Scientist: The target is an Impact N-terminal domain-containing protein from Fusarium, possibly just one domain of it: MSAKRAVQSVLSKPSQPPSWTASKRITEFVAHVAPVTSPSQASSYVESLLESDKRIRNATHNITAWRVRAEGIEHQQFNDDGESGAGSRLLQLMQSMELWDSMVVVTRWYGGAPLGSKRFRLITAVASDAFARAGMVGDKKEEKAKGKKKK

The starting binder is a nanobody, numbered sequentially rather than by an antibody scheme: QVQLVESGGGLVQAGGSLRLSCAVSGRTSSRYDMGWFRQAPGKEREFVATINYGGDRTLYADSVKGRFTISRDTAKNMVFLQMNSLKIEDTALYYCAVALFQSVGGNIYPSDYDYWGQGTQVTVSS

In silico complex, binder last:
Amino acid sequence: MSAKRAVQSVLSKPSQPPSWTASKRITEFVAHVAPVTSPSQASSYVESLLESDKRIRNATHNITAWRVRAEGIEHQQFNDDGESGAGSRLLQLMQSMELWDSMVVVTRWYGGAPLGSKRFRLITAVASDAFARAGMVGDKKEEKAKGKKKK
Amino acid sequence: QVQLVESGGGLVQAGGSLRLSCAVSGRTSSRYDMGWFRQAPGKEREFVATINYGGDRTLYADSVKGRFTISRDTAKNMVFLQMNSLKIEDTALYYCAVALFQSVGGNIYPSDYDYWGQGTQVTVSS
């Protein structure tokens, strides 16, 4: 039994639209984040985002990462979409934030000037901003917010 | 929807070569990775090779390293598996597959793949 079958969502007539939260746009980058419950929902949401906006659809890269946890099965993947190394970095960001049942898409348009390694800082920054704006918190931040008392 | 059609299978003597092809048709919204898997009778489907969209990152099962080469022509939506120095134990039904996403450590499990072809038979005789 594959992880994708175990978390397969039921898709029928027009599904519920994704609950996207967008980052502040920084130059040639913007991030969108949404809660997701399955790998198939993650792929469906990417298609929905691209269909909703011609400018996003025509971007140079739409880099994806997601992490879902259902029925004791953890599944996490990314898609660099031509920006080598970027998807795994987004996944690493989500891992460090202990985010589950969520996804991020970072849209990049080439602006003409090469950014080099600075592009990865911008990718991480817009993703972090989107997660913060969406109020998405991981287990680590939730634990800290409960005010651990050690005295 | 994505559809995959394998071709190039057949009967070949041990030590010989075959080249498998996989044509990918239909619509994807993002760049995708490709893989080859195989299944011998009575065995589980096993990983053979994977290649990313750009063609610059490949990974092979240990049993085929140095003998098999995965390549792709992204403009034609084709992926290939060049199989050299074939052994009897390479006999199997060979599947190509599309992964819409990538896993850390590479797409080496069937669960990493979203679309599958029907397979092409490779039979290696002594």

How does it sit?

Colleague: All structures and binding outcomes here are computed, not measured. The binder's CDR3 lies along the target strand from Gln77 to Asn79, with binder Phe101 reaching across to a neighbouring strand and helix. CDR1 meets that helix and the target loop around Asp81.

Scientist: Binder Arg31 forms a salt bridge with target Asp81 and hydrogen bonds with Thr60, Asn79 and Asp81. Could R31P cost the binder some of its grip?

Colleague: Yes, the predicted grip loosens greatly, and no reliable pose remains. Proline has neither a positive charge nor a backbone NH, so it probably cannot sustain that network.

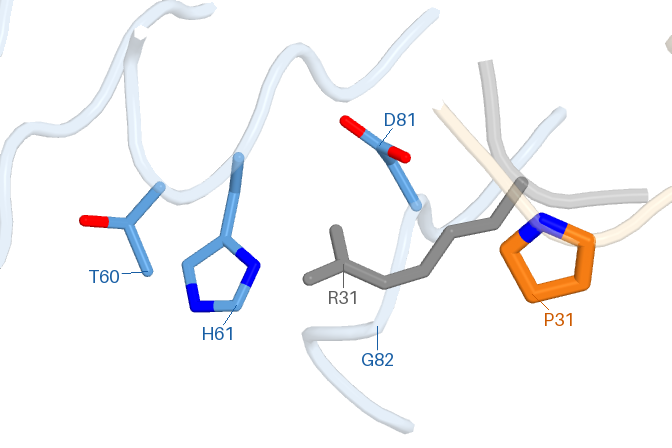
R31P near target Thr60, His61, Asp81 and Gly82, with the old side chain gray, the new one orange and target residues blue. Dashes in these pictures mark polar contacts in a single prediction; the description keeps to bonds found in a majority of the models.

Scientist: Take R31K, L100S and Q102V together. Besides Arg31, this replaces Leu100, whose backbone bonds to target Asn79, and Gln102, which packs against Phe78 and bonds to the backbones of Phe78 and Asp80. Is this a better binder?

Colleague: No, it is predicted to be far poorer, with no trustworthy placement. Lysine keeps the charge but has fewer hydrogen-bond donors, and valine has no side-chain donor. Either might matter, but the three changes cannot be separated.

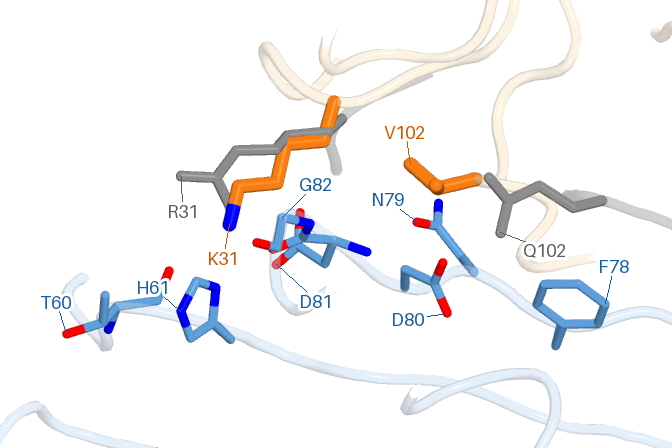
R31K and Q102V laid onto the earlier pose, near target Thr60, His61 and Phe78 to Gly82.

Scientist: Binder Ser29 rests on target Glu47, Ser30 grazes Val46, Leu50, Asn79 and Asp81, and Ser103 hydrogen bonds to Gln77. Do S29R, S30D and S103A give the target a stronger partner?

Colleague: No, a much weaker one in the prediction, and its position is uncertain. Asp30 could repel target Asp81, and alanine lacks the hydroxyl for Gln77, though no single change is shown to be responsible.

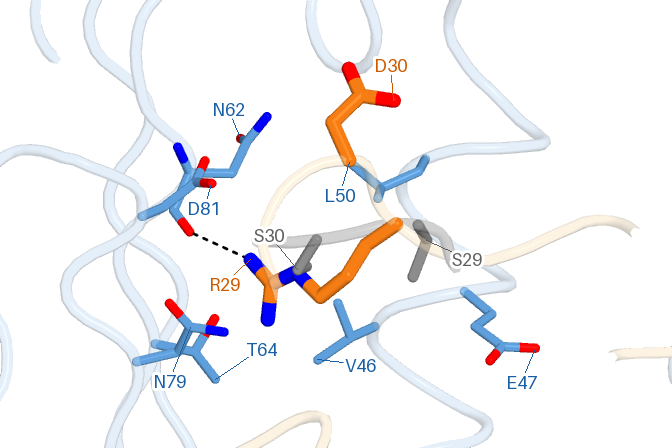
S29R and S30D near target Val46, Glu47, Leu50 and Asp81.

Scientist: Tell me if Q102F alone, at the glutamine lying along target Phe78 and Asp80, compromises binding.

Colleague: Yes, predicted binding is badly compromised, with no dependable pose. A ring might seem a good match for Phe78, but it cannot donate a hydrogen bond to the Asp80 backbone, and its bulk may disturb the pairing of the two chains.

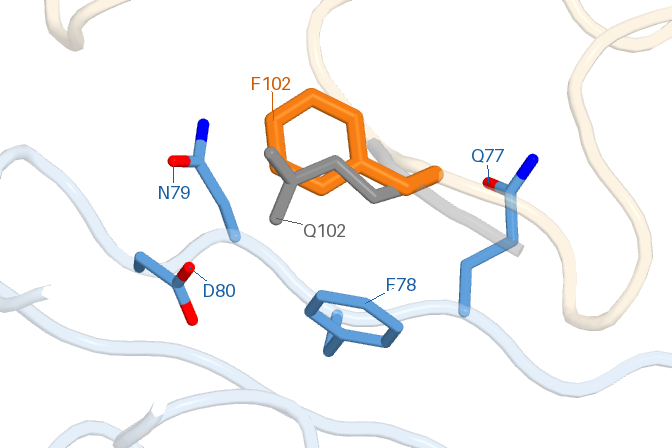
Q102F beside target Gln77, Phe78, Asn79 and Asp80.

Scientist: Binder Tyr113 in CDR3 has no lasting contact with the target. Any binding penalty from Y113D?

Colleague: Yes, a large predicted penalty, and the pose becomes uncertain. The contacts don't explain it. Perhaps the tyrosine supports the shape of CDR3 from within the nanobody.

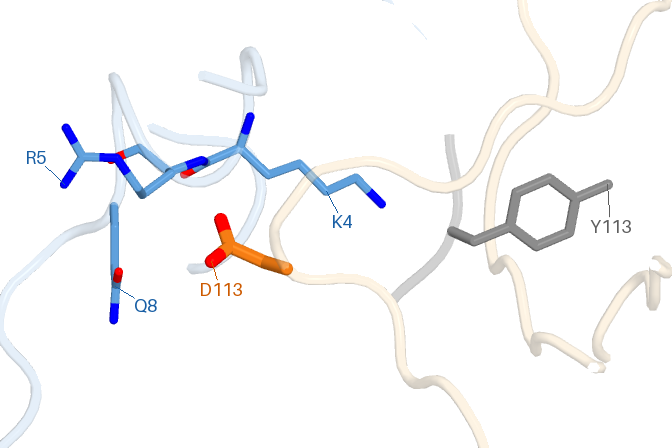
Y113D laid onto the earlier pose, with target Lys4, Arg5 and Gln8.

Scientist: Could S29A, at the serine resting on target Glu47, loosen the grip?

Colleague: No, the predicted grip tightens, and this becomes the working design. Ala29 packs against Glu47 just as serine does, so the contacts offer little explanation. The hydroxyl has no hydrogen bond to the target and may simply be costly to bury.

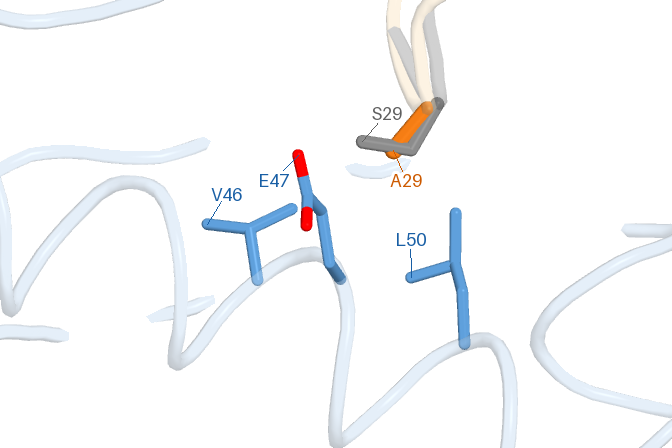
S29A near target Val46, Glu47 and Leu50.

Scientist: Next come R57Q, Q102I and D112Y. The binder's Arg57, in CDR2, has no steady contact, Gln102 holds target Phe78 and Asp80, and Asp112 only brushes Gln77. Does this beat the working design?

Colleague: No, it is expected to bind far more poorly and cannot be placed reliably. Like phenylalanine, isoleucine removes the amide at 102. That is a plausible cause, although the other changes could contribute.

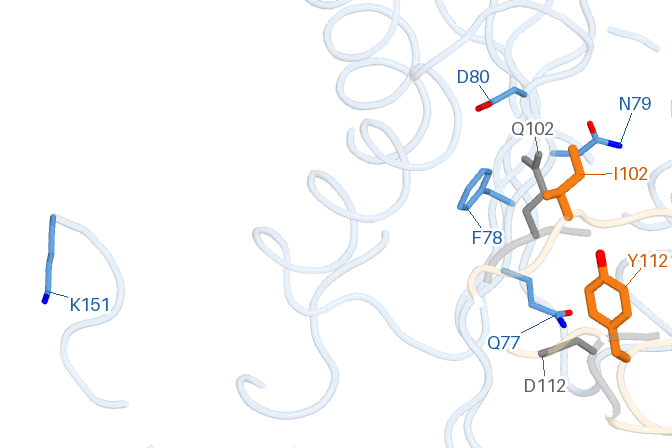
Q102I and D112Y with target Gln77 to Asp80 and Lys151.

Scientist: Binder Arg27 has no regular contact and Ser30 skims the surface, while Phe101 packs against target Ala42, Ser43, Thr64, Trp66, Gln77 and Phe78. Do R27S, S30T and F101D make a stronger partner?

Colleague: No, a far weaker predicted partner, without a credible pose. I suspect F101D most, since it puts a small charged group where a ring covers a partly aromatic patch, but it is not isolated here.

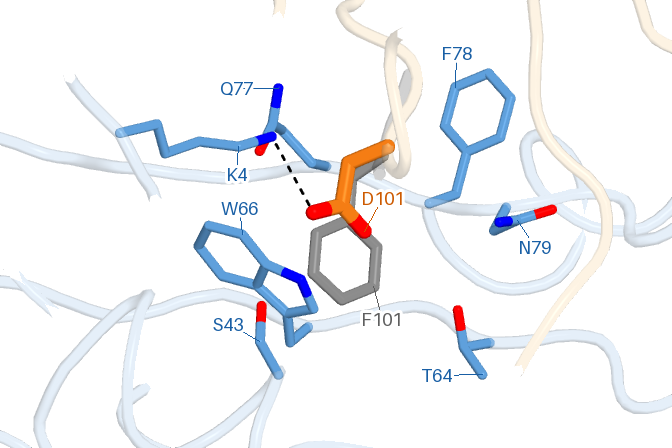
F101D among target Ser43, Thr64, Trp66 and Gln77 to Asn79.

Scientist: Consider S30R, F101W and S103T, replacing the lightly touching serine, that same ring, and the serine bonded to target Gln77. Tell me if they compromise binding.

Colleague: They don't; they strengthen predicted binding, and all three join Ala29 in the working design. Arg30 packs against target Val46, Asn62, Asn79 and Asp81 and hydrogen bonds to Thr64. Trp101 covers the same patch, adds Asn79 and hydrogen bonds to Ser43, while Thr103 keeps the Gln77 bond. The pose shifts, bringing binder Gln102 against Asp80 and easing Ala29 off Glu47. Larger side chains that also donate hydrogen bonds probably fill the site better, though the gain belongs to the set.

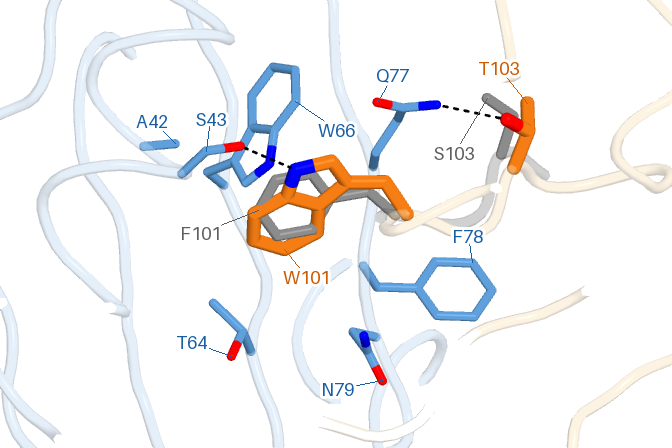
F101W and S103T with target Ala42, Ser43, Thr64, Trp66 and Gln77 to Asn79.

Scientist: Binder Tyr109 makes no sustained contact with the target. Any penalty from Y109L?

Colleague: None predicted, and no bonus either, so the working design keeps tyrosine. Leucine also stays clear of the target. Unlike Tyr113, this ring seems dispensable.

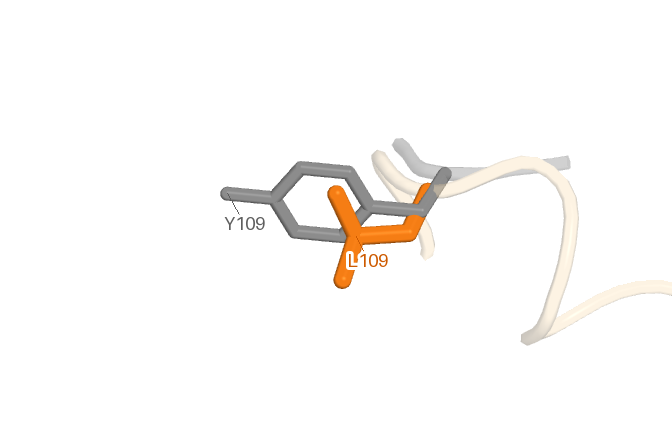
Y109L, with no target residue close enough to be drawn.

Scientist: Binder Arg30 now bonds to target Thr64 and packs against Val46, Asn62, Asn79 and Asp81. Could R30Y cost some grip?

Colleague: Yes, the modelled grip loosens a great deal. Tyrosine still bonds to Thr64 and touches Val46 and Asn79, but loses Asn62 and Asp81. Elsewhere, binder Ala29 returns to Glu47, and Thr103 trades its Gln77 hydrogen bond for simple packing. A flexible, positive side chain probably suits the space beside Asp81 better than a rigid, neutral ring.

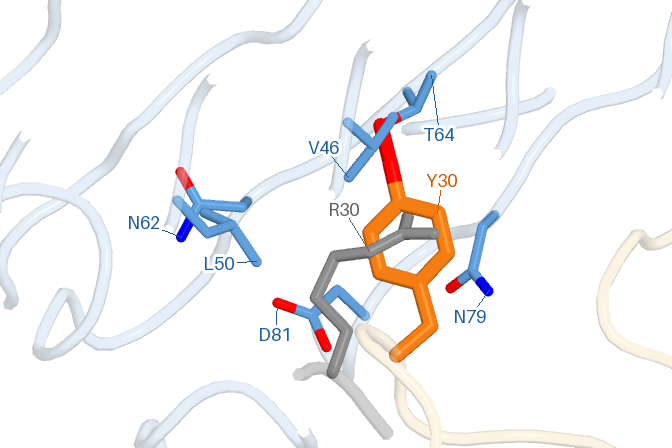
R30Y among target Val46, Leu50, Asn62, Thr64, Asn79 and Asp81.

Scientist: What about R31K, R57Y and L100W? Binder Arg31 holds target Asp81, the binder's Arg57 now hydrogen bonds to target Ser84, and the Leu100 backbone bonds to Asn79. Is that version better?

Colleague: No, it is computed to be much poorer, with no convincing pose. Lysine may fail to reproduce arginine's bonding, the Ser84 bond may go, or tryptophan may crowd the strand.

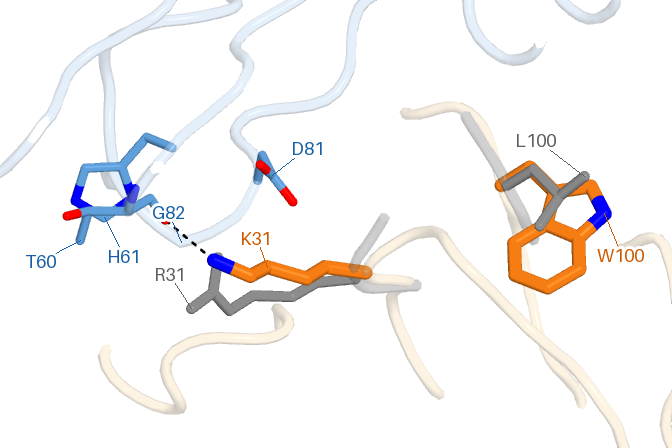
R31K and L100W near target Thr60, His61, Asp81 and Gly82.

Scientist: R31K, R57Q and Q102Y replace the binder residues bonded to target Asp81, Ser84 and Asp80, respectively. Does the target get a stronger partner?

Colleague: No, the prediction is a much weaker one with no settled placement. A ring at 102 is already damaging alone, so this says little about lysine itself.

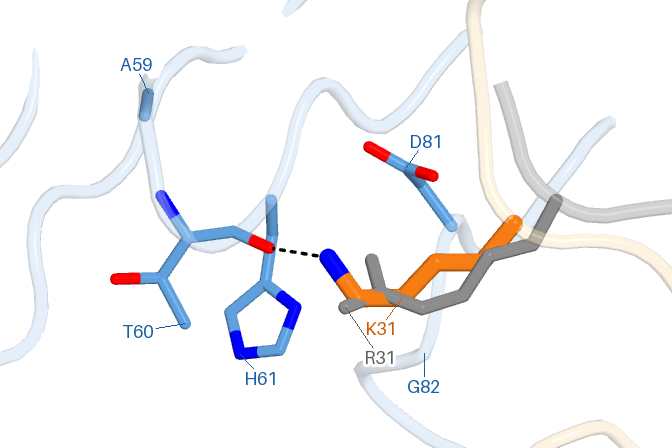
R31K near target Ala59, Thr60, His61, Asp81 and Gly82.

Scientist: Binder Ala29 now only grazes target Glu47 and Leu50, while the two arginines hold Asp81 and Ser84. Tell me if A29V, R31Y and R57Q compromise binding.

Colleague: Yes, severely in the prediction, and the pose is again unreliable. Tyrosine cannot form the Asp81 salt bridge, which is my leading guess among the three.

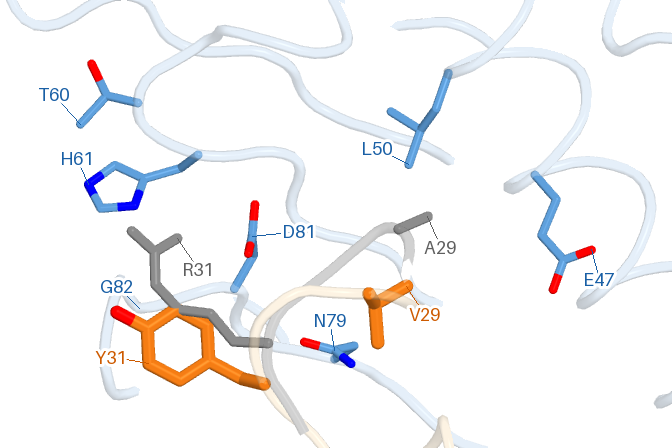
R31Y and A29V near target Glu47, Leu50, Thr60 and Asp81.

Scientist: Any penalty from A29N, I108V and D114N? The alanine just brushes target Glu47 and Leu50, and binder Ile108 and Asp114 have no steady contacts.

Colleague: None; it's a predicted bonus, and all three changes are kept. Asn29 hydrogen bonds to Glu47 and packs against Leu50, while Val108 and Asn114 stay off the target. The pose shifts, with binder Trp101 gaining Val46 and Arg30 losing Asn62. Asparagine's reach and amide offer the most direct explanation, but the other two could help indirectly.

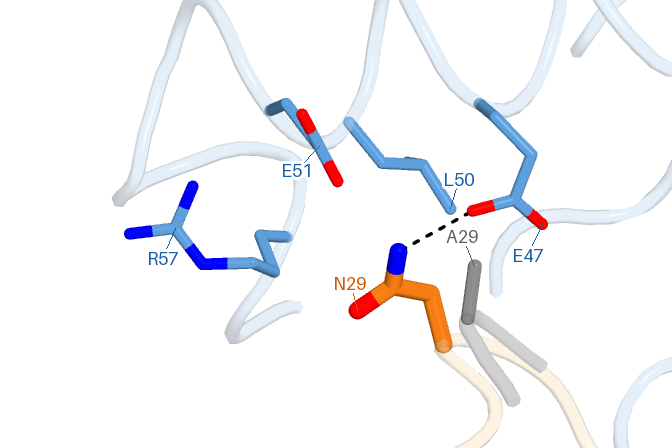
A29N near the target's Glu47, Leu50, Glu51 and Arg57.

Scientist: Which design is best overall?

Colleague: That last one, carrying S29N, S30R, F101W, S103T, I108V and D114N relative to the start. It is predicted to bind far better, with a confidently modelled interface.

Its sequence is: QVQLVESGGGLVQAGGSLRLSCAVSGRTNRRYDMGWFRQAPGKEREFVATINYGGDRTLYADSVKGRFTISRDTAKNMVFLQMNSLKIEDTALYYCAVALWQTVGGNVYPSDYNYWGQGTQVTVSS

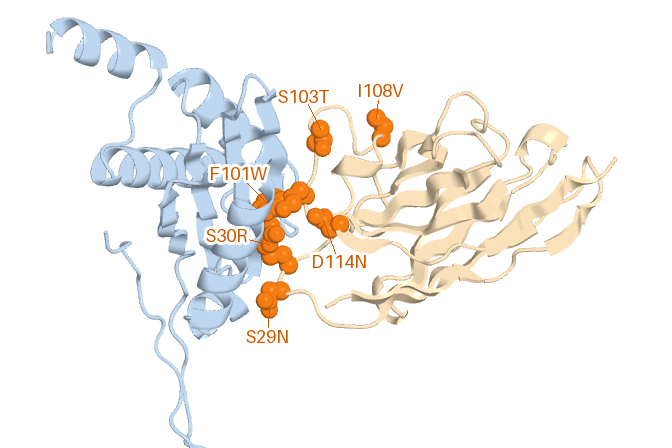
The final complex, with the target pale blue, the binder pale orange and side chains that differ from the start as orange spheres.

Scientist: So what does this target want from a binder?

Colleague: In CDR1, the predictions favor arginines at 30 and 31, reaching target Thr64 and Asp81, and a modest side chain at 29, with asparagine able to bond to Glu47. In CDR3, they favor backbone bonds from 100 and 102 to target Asn79 and Phe78, a large aromatic at 101 against Trp66, glutamine at 102 for the Asp80 backbone, and a small hydroxyl side chain at 103 for Gln77.

They argue against proline at 31, tyrosine at 30, phenylalanine at 102 and aspartate at 113, even though that last position has no steady target contact. Lysine at 31 and acidic residues at 30 or 101 also look unfavorable, but that evidence comes only from combined changes.